A methionine in a short loop between two helical stretches marks this site on an ABM domain-containing protein from a Gammaproteobacteria bacterium. A 116-residue nanobody was modelled against it, and a script made each candidate by mutating the running best. Every structure and every verdict on binding here is a computed prediction, not a measurement.

The target: MSEKVIEMATIKLLPGKTEQDLLQASEKFQQDFVNGLKGFISRELVHVKDNEYADIVHWQSMEDAKAVLTQEMSSDACMGFFSLMEMDKENPEAGVTHFKSLALYEAGHS

The starting nanobody: QVQLVESGGGLVQPGGRLRLSCAASGFTFGSLVTQWYRQSPGTERELVAAINWNGDRTDYGDSVKGRFTISRDNAKTTVYLEMNSLKPEDTATYYCSAWWAGGRYWGRGTQVTVSS

Predicted complex (target, then binder):
């Protein structure tokens, strides 16, 4: 049994790009790329500080989370989203962390 | 200000080789994902190859896997497409494309013709 995985990807916007630019690209990224991915559960884009953000994604398995890498470079929406960000050319995995999900607690609903 | 300039196209016999270059300017080059596309008359553009900003990941269209190699030289702000074992089916205009700051940019293209 694969365990569920949480991915945290840090985002630092390029100079001159705004939170609104990021949100617009994020919506297209969700609609045109993320919604079609195997094992995708949920995604939340958060503001950390200044021009720094994070994308928090829940996956059914590590295999599903890593399979995304084979599809990214052929997706206009994916490339458009990533093009807004500074990238660490020395370490392409920098800023991406995966966590094994142990338990999820949700508030009760009436 | 953003420019992509392809070069290296030409006429080659089947089984031959060519190396295409895409010189980029007006970008922060280390933030680019760069792609090669091709288009024959009467067809849609098709993705040939892609390379990420530091060159550690590449992707290829099924029809060129094993024959074409994409690479990059960040010091020269240039992406290459090494084409081997060329076939008549590879005849097309080849375009360099890159994504930067939320936008997509295209070169003017370079013609590759594979003919006996």
């Amino acid at each position: 049994m694969s365990e569920k995985v949480i991915e945290m990807a840090t985002i630092k916007l390029l100079p001159g790009k705004t939170e609104q630019d990021l949100l617009q690209a994020s919506e297209k990224f969700q609609q045109d790329f993320v919604n079609g991915l195997k094992g995708f559960i949920s995604r939340e884009l958060v503001h950390v500080k200044d021009n720094e953000y994070a994308d928090i994604v829940h996956w059914q398995s590590m295999e599903d989370a890593k399979a995304v890498l084979t599809q990214e470079m052929s997706s206009d929406a994916c490339m458009g989203f990533f093009s807004l960000m500074e990238m660490d050319k020395e370490n392409p995995e920098a800023g991406v962390t995966h966590f094994k999900s142990l338990a999820l607690y949700e508030a009760g609903h009436s | 200000q953003v420019q992509l300039v392809e070069s290296g196209g030409g006429l080659v016999q089947p089984g031959g080789r060519l190396r295409l270059s895409c010189a980029a300017s007006g970008f922060t080059f280390g933030s680019l994902v760069t792609q090669w596309y091709r288009q024959s008359p009467g067809t849609e553009r098709e993705l040939v190859a892609a390379i990420n900003w530091n060159g550690d990941r590449t992707d290829y269209g099924d029809s060129v896997k094993g024959r074409f190699t994409i690479s990059r030289d960040n010091a020269k702000t240039t992406v290459y497409l090494e084409m081997n074992s060329l076939k008549p089916e590879d005849t097309a205009t080849y375009y360099c494309s890159a994504w930067w700051a939320g936008g997509r940019y295209w070169g003017r293209g370079t013609q590759v013709t594979v003919s006996s």

Numbering runs sequentially along each chain, not by an antibody scheme. That methionine, target M73, initially lay against binder V33 and A50, while binder Q35 hydrogen-bonded to its backbone. Of the nanobody's three binding loops, CDR3 met the target helix carrying D76 to S83, and CDR2 reached the target loop around M87 and P92.

## Candidate 1: W53M

Binder W53, in CDR2, rested against target M87, K89 and P92. The short version for W53M: much worse predicted binding. The variant had no reliable pose, so one can only infer that a flexible methionine was a poor substitute for a broad aromatic face.

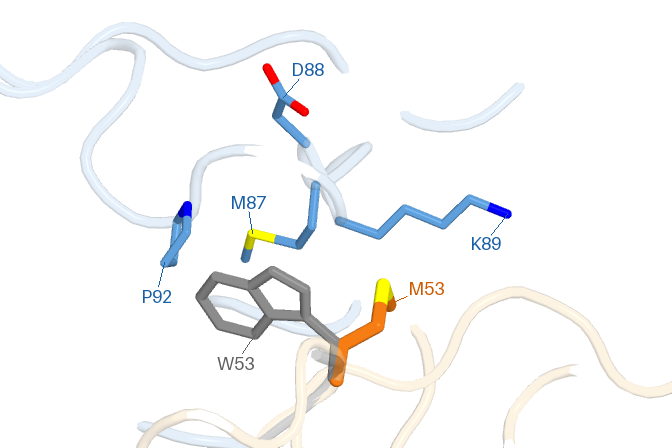
W53M is overlaid on the earlier pose, with the old side chain gray, the new one orange, and target M87, K89 and P92 blue. The close-ups each come from a single predicted structure, whose polar contacts are dashed; only those that persist from model to model count as bonds in the text.

## Candidate 2: W99I

In CDR3, W99 lay across target D76, M79 and G80. Predicted binding after W99I was worse than that of the running best, and the pose was uncertain. Glycine leaves a shallow patch on a helix, which tryptophan's flat rings probably covered better than a branched isoleucine could.

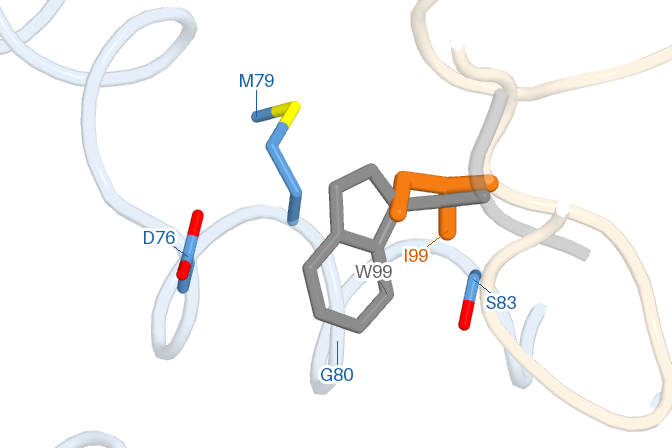
W99I is overlaid on the earlier pose beside target D76, M79 and G80.

## Candidate 3: Q35H+W53Y

Binder Q35, in CDR1, held the backbone of target M73, and binder W53 covered target M87, K89 and P92. Introduced together, Q35H+W53Y improved modelled binding, and both were carried forward. H35 kept the hydrogen bond and added contact with target M79, while Y53 stayed against target M87 and P92. The extra packing may have helped, though neither mutation was tested alone.

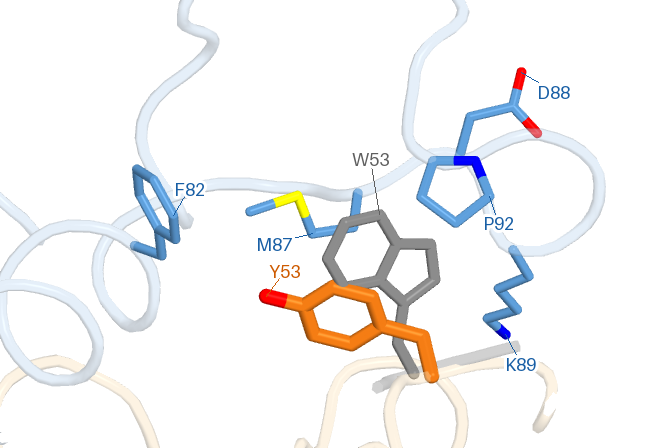
W53Y is shown with target M87, K89 and P92.

## Candidate 4: H35N

The binder's new H35 touched both target M73 and M79. By the model's reckoning, the H35N variant was a weaker binder than the running best. N35 only grazed target M73. Asparagine is shorter than glutamine or histidine, and probably could not reach the backbone as they had.

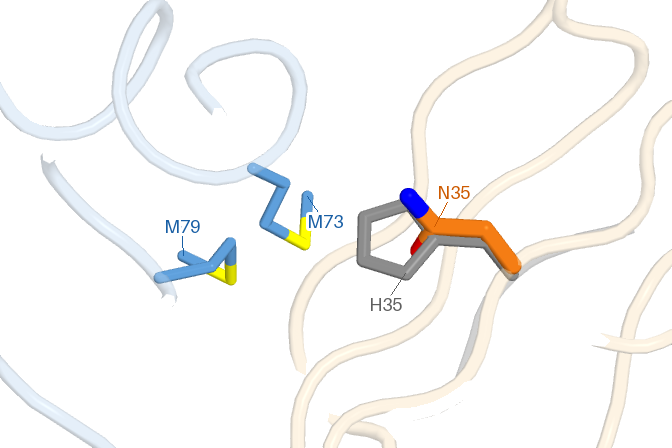
H35N is shown with target M73 and M79.

## Candidate 5: T28N+A50L

T28 in CDR1 had no lasting target contact, and A50 in CDR2 sat against target M73. Think of T28N+A50L as a predicted downgrade to binding. N28 hydrogen-bonded to target K89, and L50 met target M73 and S74. Elsewhere, binder R57 gained target M73, while binder N54 lost target P92. These changes, mostly gains, do not readily explain the decline.

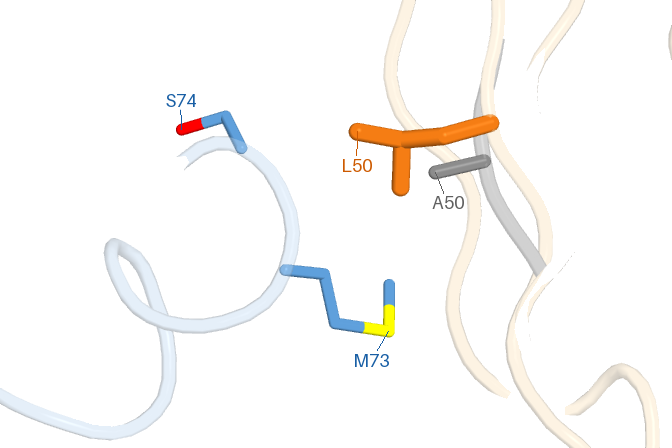
A50L is shown with target M73 and S74.

## Candidate 6: W99M+G102I

Within CDR3, W99 covered target D76, M79 and G80, and the G102 backbone hydrogen-bonded to target S83. In short, W99M+G102I likely meant much worse binding. No dependable pose emerged. Losing the rings again may have hurt, as may crowding the loop at a former glycine, but the effects cannot be separated.

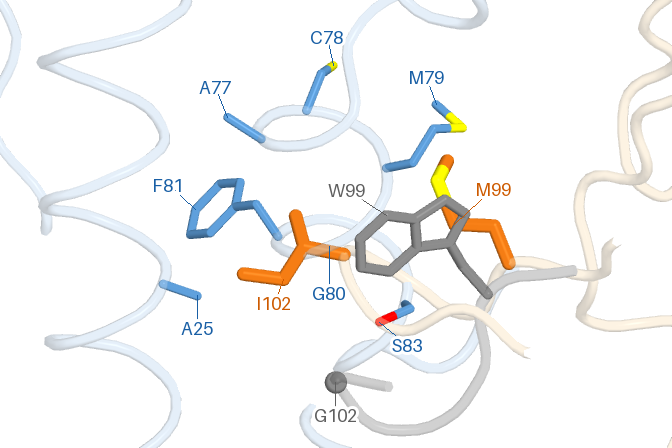
W99M+G102I is overlaid on the earlier pose near target M79, G80 and S83.

## Candidate 7: I51S+R57E

In CDR2, I51 brushed target M73 and R57 leaned on target L69. Computed binding after I51S+R57E was far worse than that of the running best, with the binder's placement unresolved. Glutamate may have been repelled by nearby target E72 and E93, and serine may have given the binder's loop less support.

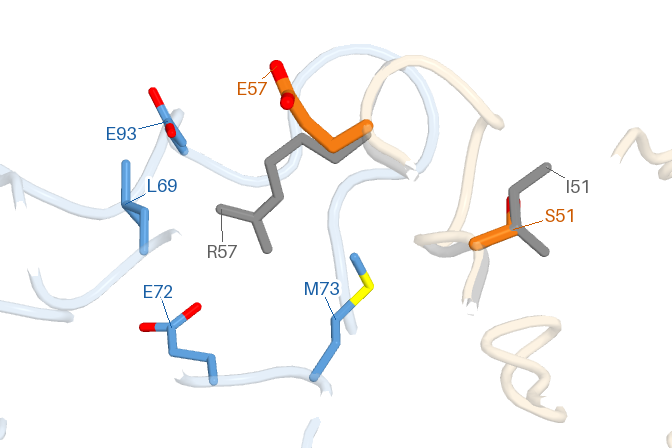
I51S+R57E is overlaid on the earlier pose near target L69, E72, M73 and E93.

## Candidate 8: A101V

The backbone of A101, in CDR3, hydrogen-bonded to target K17 and to the backbone of target S83. When introduced, A101V severely impaired predicted binding. The variant could not be placed reliably. Backbone bonds require a close approach, which a branched valine plausibly obstructed.

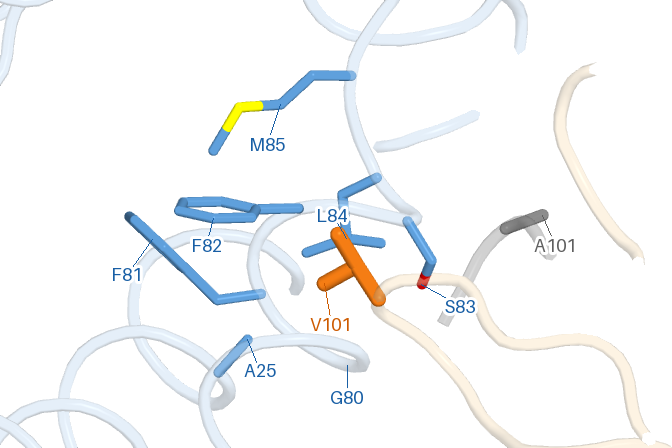
A101V is overlaid on the earlier pose near target G80, S83 and L84.

## Candidate 9: R57N

This mutation changed only binder R57, which rested on target L69. The model rated the R57N variant a weaker binder than the running best. N57 touched target M73 instead. Arginine's reach, and its positive charge near target E72 and E93, probably suited this spot better.

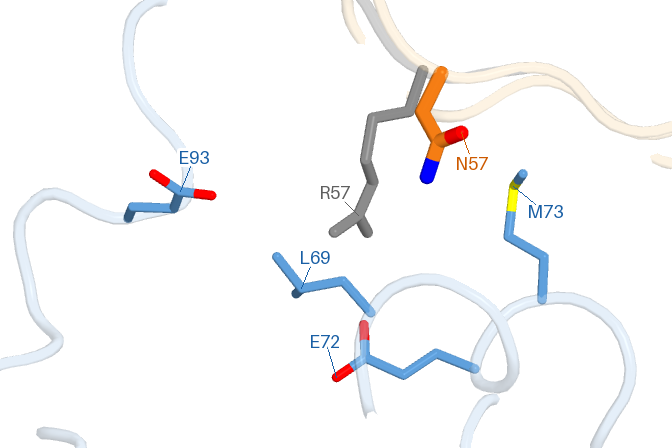
R57N is shown with target L69, E72, M73 and E93.

## Candidate 10: Y53D+R57M

Binder Y53 lay against target M87 and P92, and binder R57 against target L69. Y53D+R57M amounted to a large downgrade in predicted binding and left no trustworthy pose. The pair removed an aromatic ring and a positive charge, both of which earlier single mutations suggested were useful.

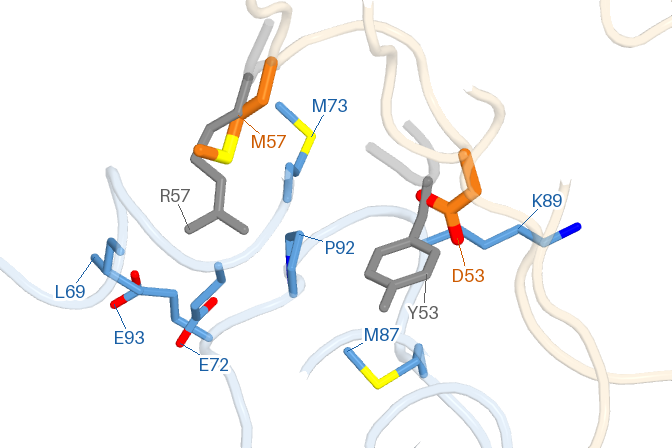
Y53D+R57M is shown with target L69, E72, M87 and P92.

## Candidate 11: W100M

W100, in CDR3, pressed against target L14. The short version for W100M: likely much worse binding. The binder found no convincing position. Methionine is also hydrophobic, so the shape and rigidity of a ring may have mattered more than greasiness alone.

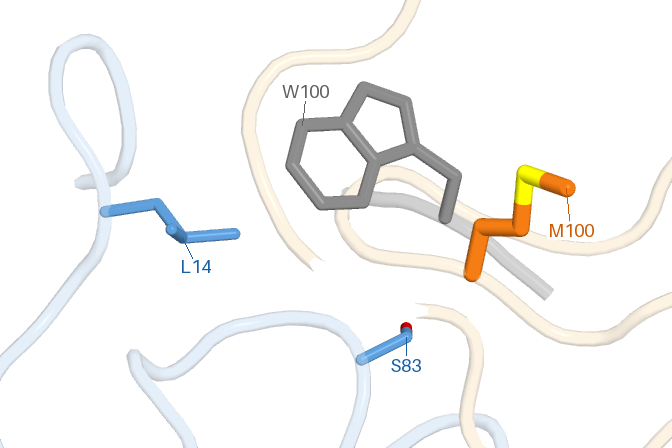
W100M is shown with target L14 and S83.

## Candidate 12: F29Y+N52I

F29 in CDR1 made no consistent target contact, and N52 in CDR2 only skimmed target M73 and P92. Predicted binding after F29Y+N52I was better than that of the running best, so both were kept.

Y29 settled against target L14 and P15, its backbone hydrogen-bonding to target K89, and I52 met target P92. Binder Y53 shifted from target M87 and P92 to K89 and E90, binder R57 bonded to the backbone of target L69, and binder A50 eased off target M73. Either the new CDR1 contacts or a nonpolar partner for the proline could account for the gain.

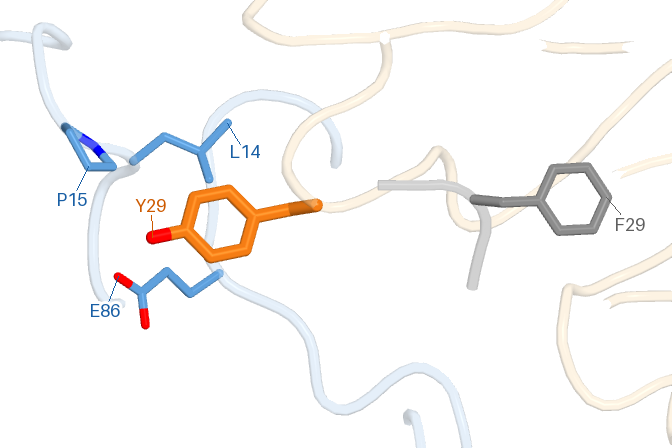
F29Y is shown with target L14, P15 and E86, with the old binder overlaid on the new pose.

## Candidate 13: L32Y

L32, in CDR1, rested on target P92. Introducing L32Y impaired modelled binding. Y32 nevertheless hydrogen-bonded to target E72 and touched target M79, F82 and M87. Binder Y53 and N54 both left target E90, gaining target M87 and P92 respectively. The larger ring may have displaced its neighbours, but the contacts offer no clear explanation.

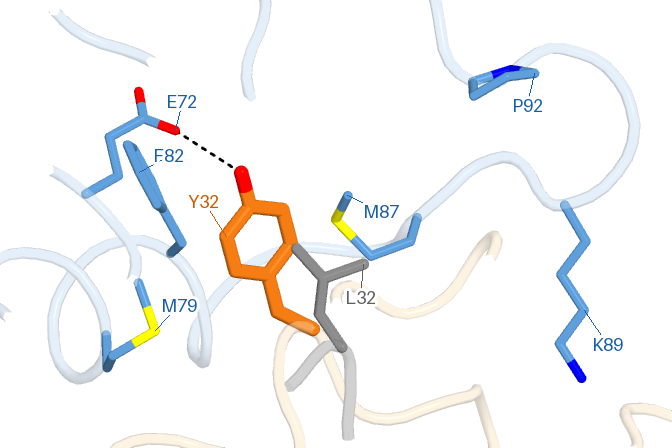
L32Y is shown with target E72, M79, F82 and M87.

## Candidate 14: A101S+R104Q

In CDR3, the A101 backbone bonded to target K17 and S83, while R104 formed a salt bridge with target D76. By the model's reckoning, A101S+R104Q made a far weaker binder than the running best.

S101 preserved the backbone bonds, whereas Q104 had no stable partner. Binder A50 and N54 regained target M73 and P92 respectively, and CDR2 lost packing against target E90. The missing salt bridge is the natural suspect, although serine may have contributed.

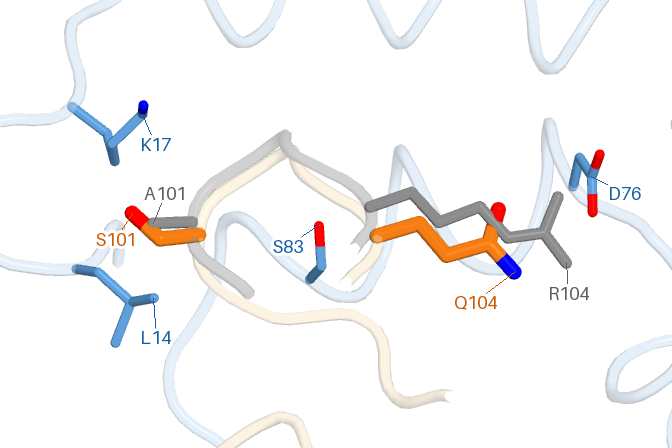
A101S+R104Q is shown with target K17, D76 and S83.

## Candidate 15: S31Y+R104K

S31, in CDR1, lightly touched target K89, and binder R104 paired with target D76. Think of S31Y+R104K as a downgrade to expected binding.

Y31 lay against target E72, M79, F82, S83 and M87, hydrogen-bonding to E72 and, backbone to backbone, to target M85. However, K104 scarcely reached target D76, binder Y29 lost target L14 and P15, and binder Y53 lost target E90. These losses may have outweighed the gains; keeping a positive charge did not preserve the salt bridge.

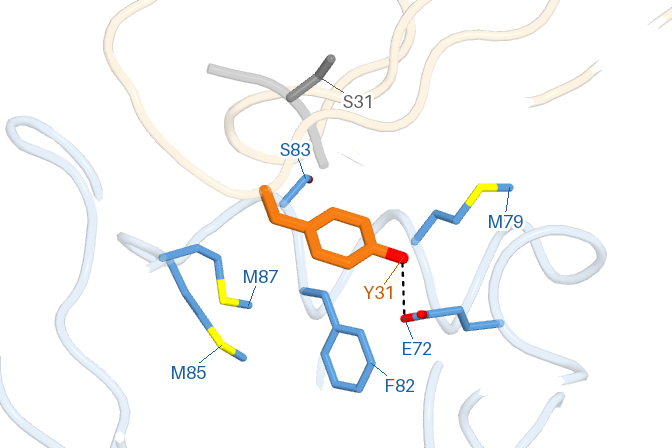
S31Y is shown with target E72, F82, M85 and M87, with the old binder overlaid on the new pose.

## Candidate 16: L32S+T58F

Binder L32 contacted target P92, while T58 in CDR2 grazed target M73. In brief, L32S+T58F gave worse predicted binding. S32 touched target M87, and F58 still only grazed target M73. Binder A50 regained target M73 as binder Y53 lost target E90. Perhaps serine gave up useful nonpolar surface while phenylalanine added little in return.

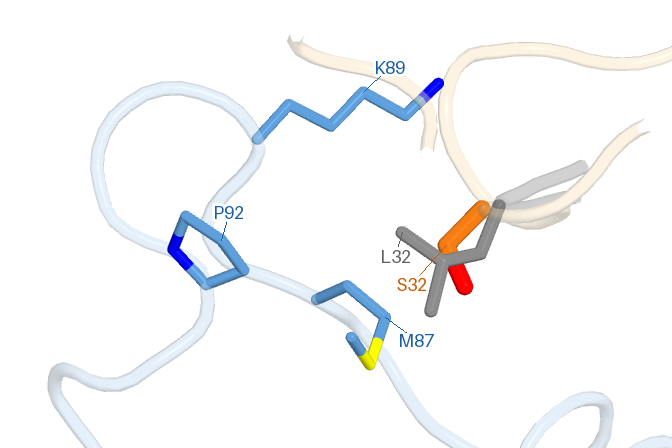
L32S is shown with target M87, K89 and P92.

## Candidate 17: L32R+A50E

Binder L32 sat on target P92, and binder A50 was just within reach of target M73. Modelled binding after L32R+A50E was far worse than that of the running best. No pose was reliable. Burying charges is costly, and either one may have been ill suited to this methionine-rich surface.

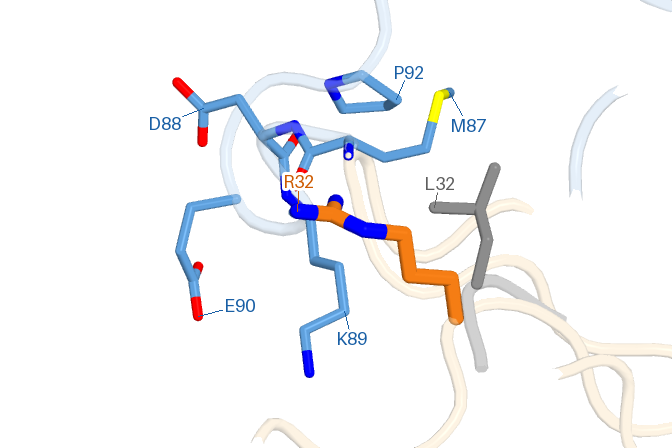
L32R is overlaid on the earlier pose near target M87, K89 and P92.

## Candidate 18: W100Y

Binder W100 still lay against target L14. When introduced, W100Y improved predicted binding, and it was kept. Y100 retained that contact. The backbones of binder T28 and Y29 gained hydrogen bonds to target K89 and M87 respectively, binder L32 reached target F82, and binder Y53 and N54 released target E90. Unlike methionine, tyrosine preserved an aromatic face, and being smaller than tryptophan it may have let CDR1 settle more closely.

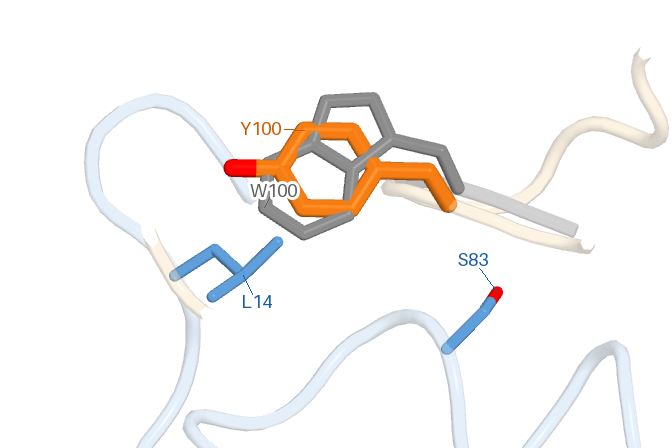
W100Y is shown with target L14 and S83.

## What this target wants

Candidate 18 was the overall best. It carried F29Y+Q35H+N52I+W53Y+W100Y and was predicted to bind far better than the starting nanobody.

Its sequence: QVQLVESGGGLVQPGGRLRLSCAASGFTYGSLVTHWYRQSPGTERELVAAIIYNGDRTDYGDSVKGRFTISRDNAKTTVYLEMNSLKPEDTATYYCSAWYAGGRYWGRGTQVTVSS

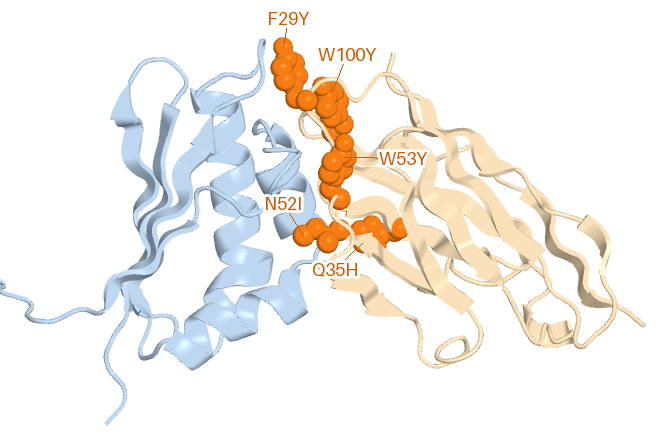
The whole final complex shows the target in pale blue and the binder in pale orange, with side chains that differ from the start as orange spheres.

The predictions favored aromatic side chains at three binder positions: W99 over target D76, M79 and G80, Y100 against target L14, and Y53 against target M87, K89 and P92. Around target M73 and M79, they favored keeping binder V33 alongside a hydrogen-bonding residue with enough reach, such as H35. Binder Y29 and I52, which finished against target L14, P15 and E86 and against target E93 respectively, were supported only as a pair.

For the polar contacts, the predictions favored small residues at binder 101 and 102, whose backbones bonded to target S83, and arginine at binder 57 and 104. In the final model, R57 bonded to the backbone of target L69 and formed salt bridges with target E72 and E93, while R104 paired with target D76. The evidence for binder G102 and R104 came only from double mutations.

The predictions argued against removing the aromatic rings, shortening binder residue 35, or adding bulk at 101. Candidates that replaced binder L32, or put a large or charged residue at binder 50, also fared worse. Overall, the modelled site favored well-fitting nonpolar surfaces and preserved backbone bonds, and extra contacts alone did not ensure better predicted binding.